Side-chain choices in a minibinder against a response regulator receiver domain

The target is a response regulator receiver domain from Chthonomonas.

Target sequence: MNPSSTPTVLIVNPDLLSSSRLESALKSLGWSVITARTQDEALARLHHLTPTLVLINFNIEGLQPLVITERAKSLHPSIKVLGFVSHTRLSEMRPKAQIAGCDKLVANSALQERLPQILAGLFPKRAALKNAK

Starting binder sequence: SDKETVRLVLARRALAFSDEHIAELREAAEKEDYERFKATLRRAAKGQGVSERNFQAKIEIIRTMSKKEQLELVEAIRKAKAELLRAMQ

Here is the predicted structure of the unmutated complex.
Amino acid sequence: MNPSSTPTVLIVNPDLLSSSRLESALKSLGWSVITARTQDEALARLHHLTPTLVLINFNIEGLQPLVITERAKSLHPSIKVLGFVSHTRLSEMRPKAQIAGCDKLVANSALQERLPQILAGLFPKRAALKNAK
Amino acid sequence: SDKETVRLVLARRALAFSDEHIAELREAAEKEDYERFKATLRRAAKGQGVSERNFQAKIEIIRTMSKKEQLELVEAIRKAKAELLRAMQ
């Protein structure tokens, strides 16, 4: 096992309180966390580093999460993009997220309740390595 | 709409389209030659890191577009390319 392989997540979320909760949850799961609160900040981060995961709030109005998703995949095709959105918008946003390159879009409650399982699904080899330790 | 999402995504990647790609897309749309339109999009996406899954998601929406809508899509790509090139000056 290579201890220098700590994965980095970029959280794109304008809401400070939920970002703090997500950061804490992801750190407890062994992730290094970087945050962005705006589209410009997220794009700047993506130009300067290659996170393993981008976690995007899809409740943001307009096409901002779709733009950030498209750009992340354009710059670094290996990046996984996980979006979260209110359950009432899931059916509307899922095809748009897929068009933009999103790897998975989940309801807010699913993120809160099943984050480790969601991450294991996105990174099955990484999950297997952690279990072997 | 999903059609607007396709226009957004392709316009964001407008620099991937050569002038020859854009001319070919326009001609394919004018002649209602969907297979040529799709093949040209695939060539422009090649080497750009677009997964087959994401490509097919766009293609399914494009298949529902009218001739007019496909021509509007091509014009959106052309305009976005021009704007991006100007911004690089």

All structures and binding effects here are computed predictions that only experiments could confirm.

Problem: Binder R53, in helix 4, rests against target Q98 and hydrogen bonds to the backbone of target C102. What does the mutation R53->E do?

Solution: It is predicted to be harmless, with no gain. E53 has no lasting target contact, but binder N54 and K58 pick up contacts with target I99, which may offset the loss. The parent sequence, the best design so far and the basis of each step, stays the same.

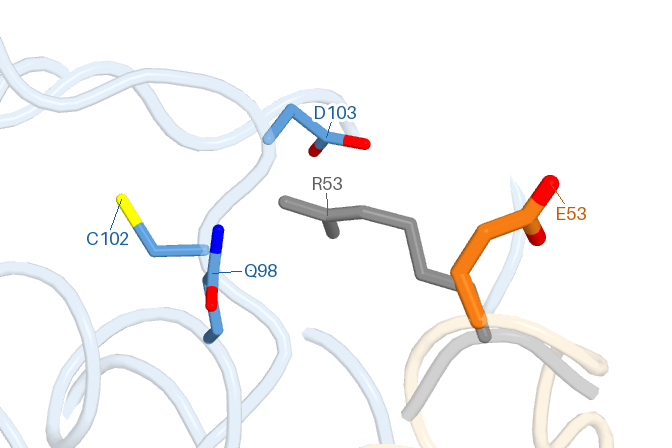
R53->E near target Q98, C102 and D103, with the old side chain gray, the new one orange and target residues blue. The close-ups each come from a single predicted structure, whose polar contacts are dashed; the discussion ignores those that don't recur across predictions.

Problem: Binder L8, in helix 1, packs against target L63 and V67, while K58, in helix 4, only grazes target I99. How do L8->I and K58->M fare together?

Solution: The variant is predicted to bind far worse and cannot be placed reliably on the target. Isoleucine branches next to the backbone and may fit this hydrophobic patch poorly, but either mutation could be responsible.

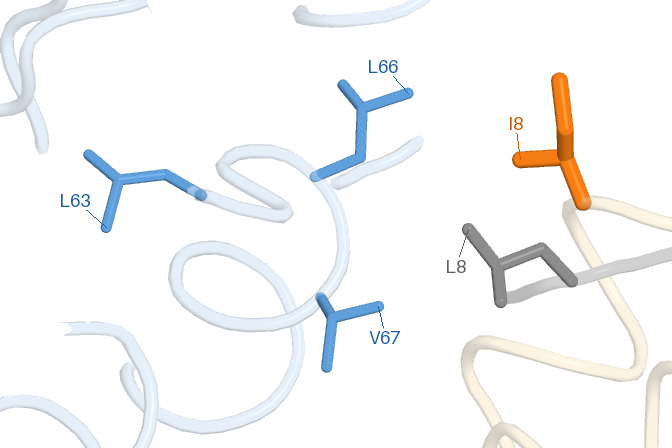
L8->I near target L63, L66 and V67.

Problem: What happens when L8->V alone replaces the binder leucine that meets target L63 and V67?

Solution: This step is inferior by the score, and its binding arrangement is uncertain. Valine is shorter than leucine and less suited to a helix, so it may struggle to reach the patch.

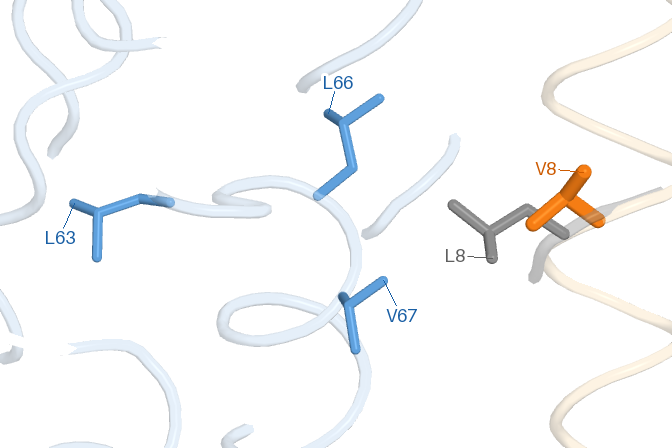
L8->V beside target L63, L66 and V67.

Problem: Binder V6, in helix 1, sits against target I99. What follows from V6->I?

Solution: The mutation is predicted to be very harmful. No dependable bound structure emerges, so contacts cannot explain why one added carbon costs so much.

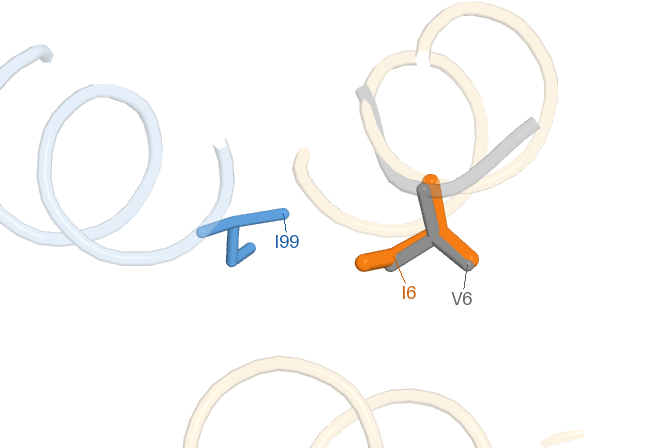
V6->I, laid onto the parent sequence's pose, beside target I99.

Problem: Binder R13, in helix 1, forms a salt bridge with target E70 and touches target S74. How does R13->K compare?

Solution: Lysine here is predicted to bind worse, and the binder's placement becomes unclear. Since the positive charge remains, arginine's longer reach or its broad hydrogen-bonding tip may matter.

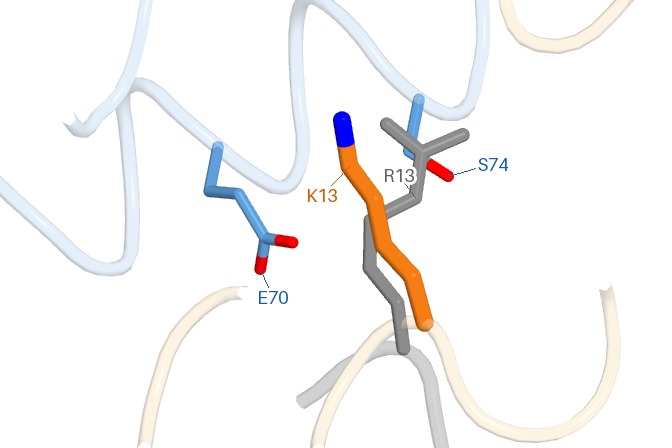
R13->K with target E70 and S74.

Problem: Binder L8 still lies against target L63 and V67. What is the effect of L8->M?

Solution: The variant is predicted to bind far better and becomes the parent sequence. M8 keeps target V67 and meets L66 in place of L63. Elsewhere, binder N54 trades its contact with target G101 for a hydrogen bond to the I99 backbone, and binder K58 settles against I99. A long, flexible, unbranched side chain probably follows this hydrophobic surface more closely than the branched ones.

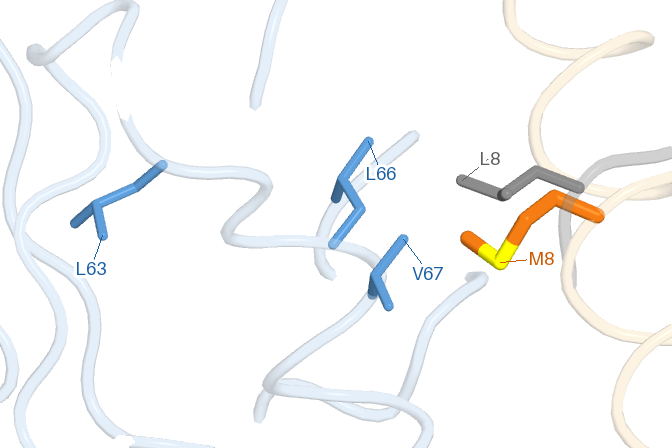
L8->M among target L63, L66 and V67.

Problem: Binder D2, at the start of helix 1, makes a salt bridge with target K96. What does D2->N bring?

Solution: It is predicted to be helpful, and N2 joins M8 in the parent sequence. N2 hydrogen bonds to target K96 and rests on target P95. The neutral amide may keep a polar link to the lysine while lying more comfortably than a charge against the proline ring.

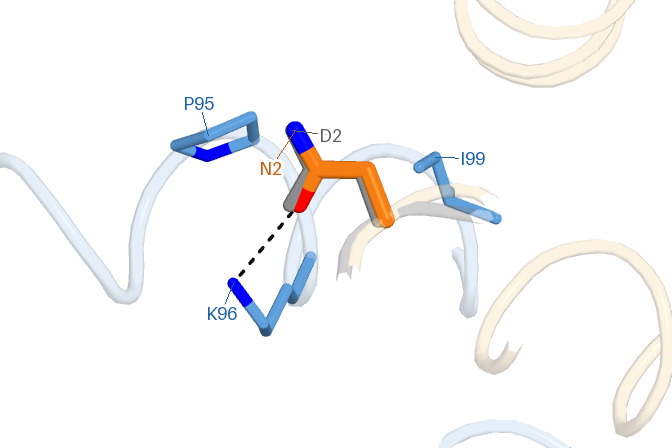
D2->N near target P95, K96 and I99.

Problem: Binder R12, in helix 1, lies across target V67 and E70. How does R12->V fare?

Solution: By the score, it is inferior to the parent sequence. V12 touches target E70 and R71 but not V67. Binder R13 and N54 gain packing, while R53 loses its bond to the target C102 backbone and K58 no longer presses on target I99. These losses may outweigh any benefit of removing a positive charge near target R71.

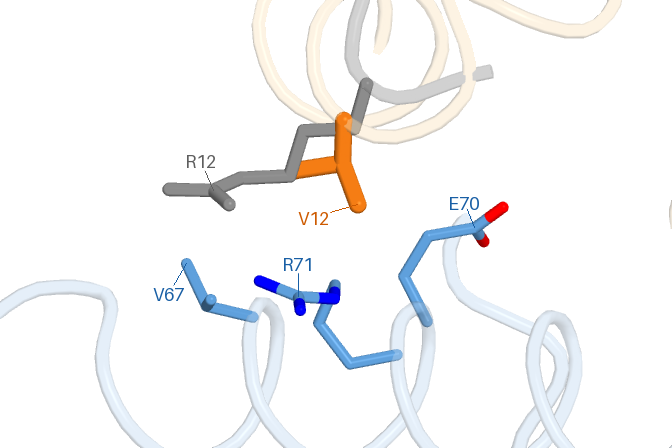
R12->V with target V67, E70 and R71.

Problem: Binder T5, in helix 1, nestles against target K96 and I99. What comes of T5->W?

Solution: The design is predicted to bind far worse, with no trustworthy position on the target. The bulky tryptophan ring probably cannot fit the space threonine occupies.

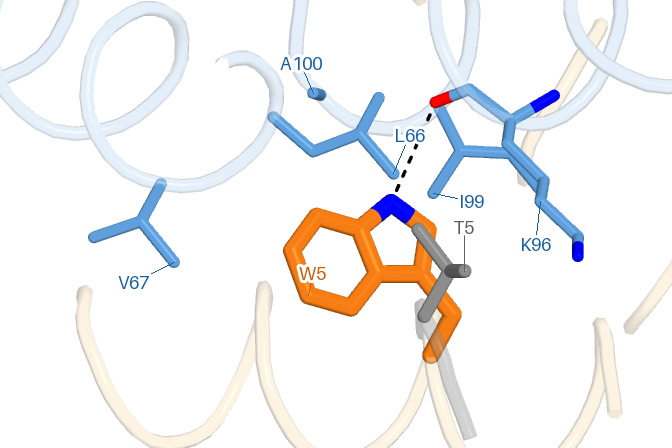
T5->W near target L66, V67, K96, I99 and A100.

Problem: Binder Q70, in helix 5, has no consistent contact with the target. Does Q70->L make a difference?

Solution: Predicted binding is about the same, and the mutation is not kept. L70 also stays out of the interface, which probably explains the result, although binder R53 and N54 rearrange some of their contacts.

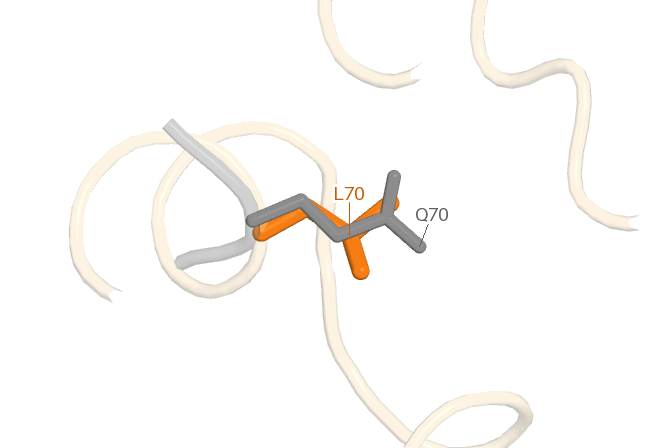
Binder Q70->L, with no target residue close enough to draw.

Problem: Binder R12 touches target V67 and E70, while binder Q70 has no regular target partner. What happens with R12->V and Q70->L combined?

Solution: The pair is predicted to be harmful. V12 again meets target E70 and R71 without V67, L70 stays uninvolved, and the hydrogen bond to the target I99 backbone passes from binder N54 to K58. The distant leucine apparently does not make up for the cost of the valine.

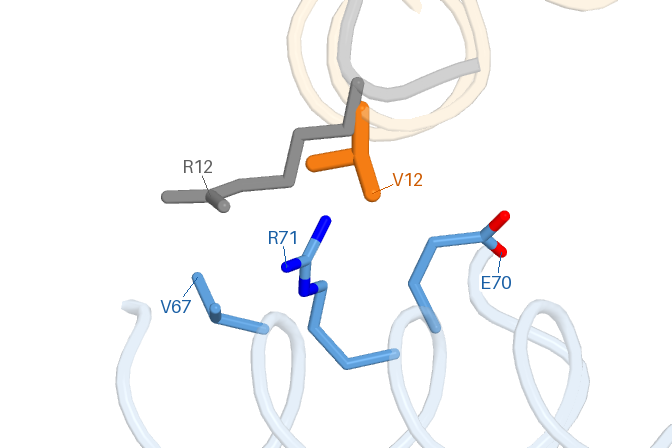
R12->V in the variant with Q70->L, beside target V67, E70 and R71.

Problem: Binder N54, in helix 4, hydrogen bonds to the backbone of target Q98 and I99. What does N54->V do?

Solution: This variant is predicted to bind worse. V54 leans on target G101, but both hydrogen bonds are gone, as valine has no polar side-chain group. That loss likely outweighs a new salt bridge between binder R12 and target E70.

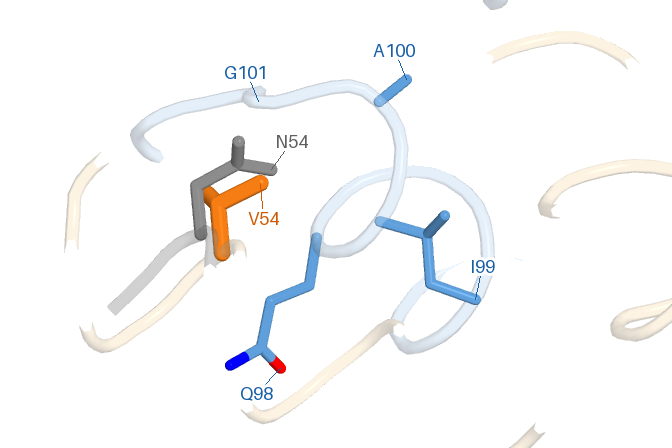
N54->V beside target Q98, I99, A100 and G101.

Problem: Binder A45, in helix 3, makes no sustained target contact, and R12 rests on target V67 and E70. How do R12->V and A45->L perform together?

Solution: The combination is superior by the score, and both mutations enter the parent sequence. V12 now touches target V67 as well as E70 and R71, while L45 stays out of the interface. Binder N2, R13 and N54 gain packing against target I99, E70 and G101, respectively; binder V9 loses target I99, and R53 loses its bond to target C102.

Because R12->V alone is predicted to be harmful in the same parent sequence, A45->L makes the difference. Leucine may adjust the binder's internal packing and seat helix 1 better, though its effect without V12 is untested.

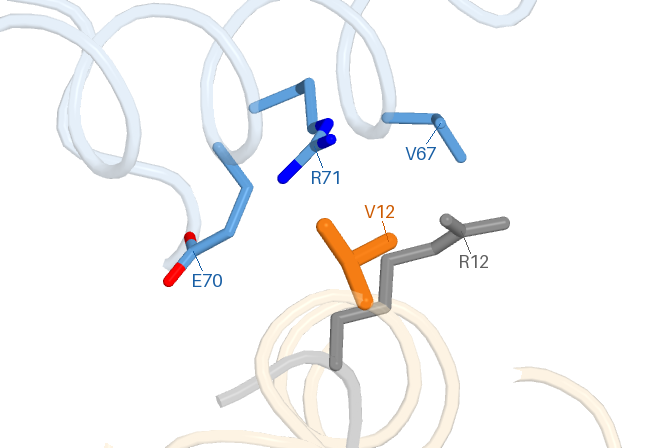
R12->V in the variant with A45->L, beside target V67, E70 and R71.

Problem: Binder T5 contacts target K96 and I99, and G49, in a binder loop, just brushes target K73 and P77. What results from T5->V with G49->P?

Solution: The step is predicted to be harmless but offers no advantage, so neither mutation is carried forward. V5 keeps both contacts and adds target L66, while P49 remains at the fringe. Valine is close to threonine in size and shape, which may be why it fits where tryptophan seems not to.

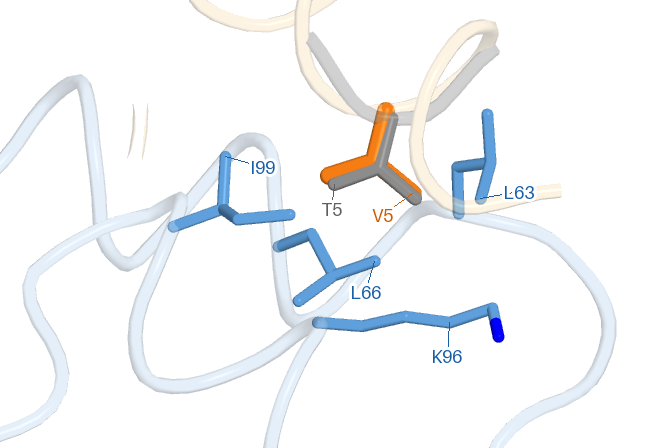
T5->V near target L63, L66, K96 and I99.

Problem: Binder R13 lies against target E70 and S74, with a salt bridge to E70, and binder I61, in helix 4, meets target I99. What do R13->I and I61->T do?

Solution: Together they are predicted to be harmful. I13 touches target E70 without a salt bridge, and T61 hardly reaches I99. Binder Q48 gains a hydrogen bond to target S74, but N2 and N54 lose theirs to target K96 and the I99 backbone. Lost charge pairing and lost hydrophobic cover could both contribute.

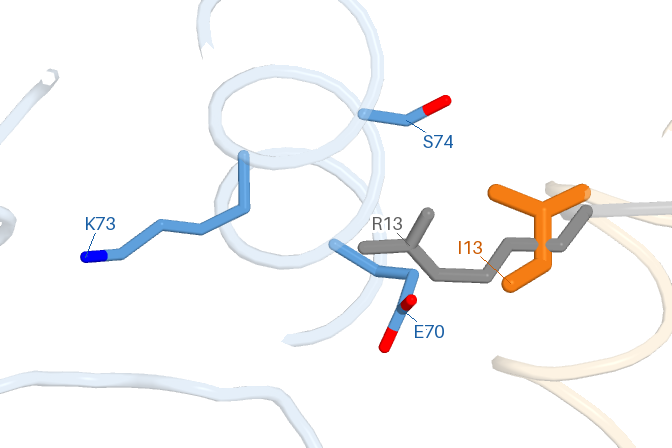
R13->I with target E70, K73 and S74.

Problem: Binder M8 covers target L66 and V67, while R13 pairs with target E70 and touches S74. How does M8->V with R13->K compare?

Solution: It is inferior by the score. V8 only skims target V67, whereas K13 keeps the E70 salt bridge and hydrogen bonds to S74. Lost packing at position 8 is a plausible cause, but each mutation is also unfavorable alone in the starting design.

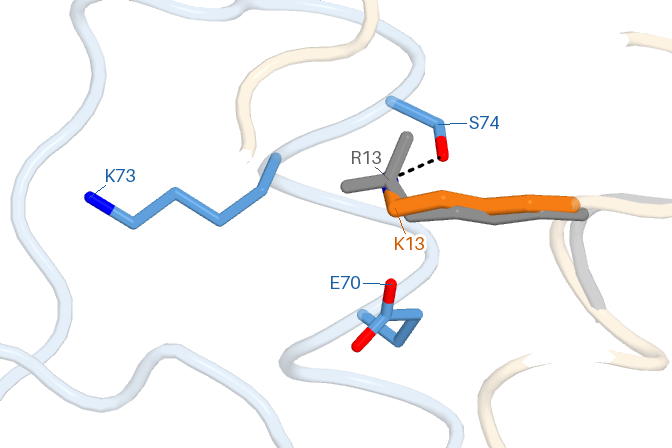
R13->K near target E70, K73 and S74.

Problem: Binder V6 still rests on target I99. What is the outcome of V6->L?

Solution: The variant is predicted to bind about equally well, and V6 stays. L6 keeps the contact with target I99. Leucine and isoleucine are the same size, so their different outcomes may reflect shape, or the different parent sequences in which they are tried.

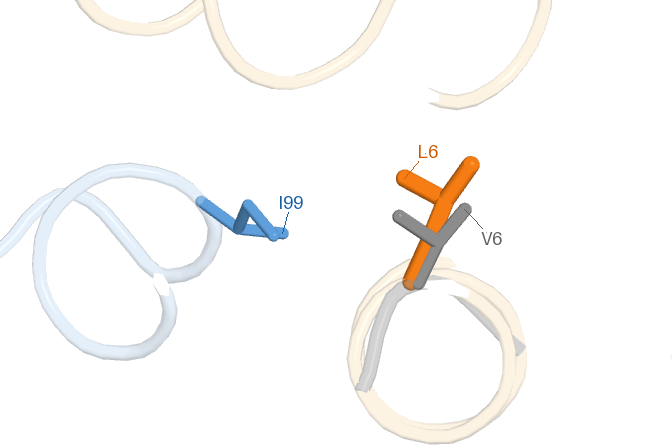
V6->L beside target I99.

The best design overall carries D2->N, L8->M, R12->V and A45->L, and is predicted to bind far better than the start, with a confidently modelled interface.

Final binder sequence: SNKETVRMVLAVRALAFSDEHIAELREAAEKEDYERFKATLRRALKGQGVSERNFQAKIEIIRTMSKKEQLELVEAIRKAKAELLRAMQ

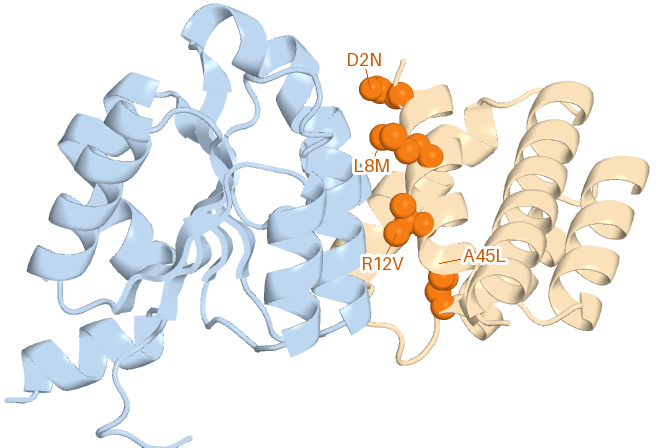
The final complex, with the target pale blue, the binder pale orange and side chains that differ from the start as orange spheres.

The predictions favor a binder whose helices 1 and 4 surround target I99, using positions 2, 5, 6, 57 and 61. Binder position 8 does best with methionine, reaching target L66 and V67. Position 5 suits a compact threonine or valine, and position 6 valine or leucine. Valine at binder position 12, against target V67, E70 and R71, is favored only alongside leucine at 45, outside the interface.

Among the polar contacts, the predictions favor binder asparagines at 2, for target K96, and at 54, for the backbone of target Q98 and I99. They also favor arginine at 13 for target E70, which forms a salt bridge with binder K58 as well in the final model. They disfavor tryptophan at binder position 5, isoleucine at 6, valine at 8 or 54 and lysine at 13. Isoleucine at 8 or 13, methionine at 58 and threonine at 61 also warrant caution, though they are tested only in pairs.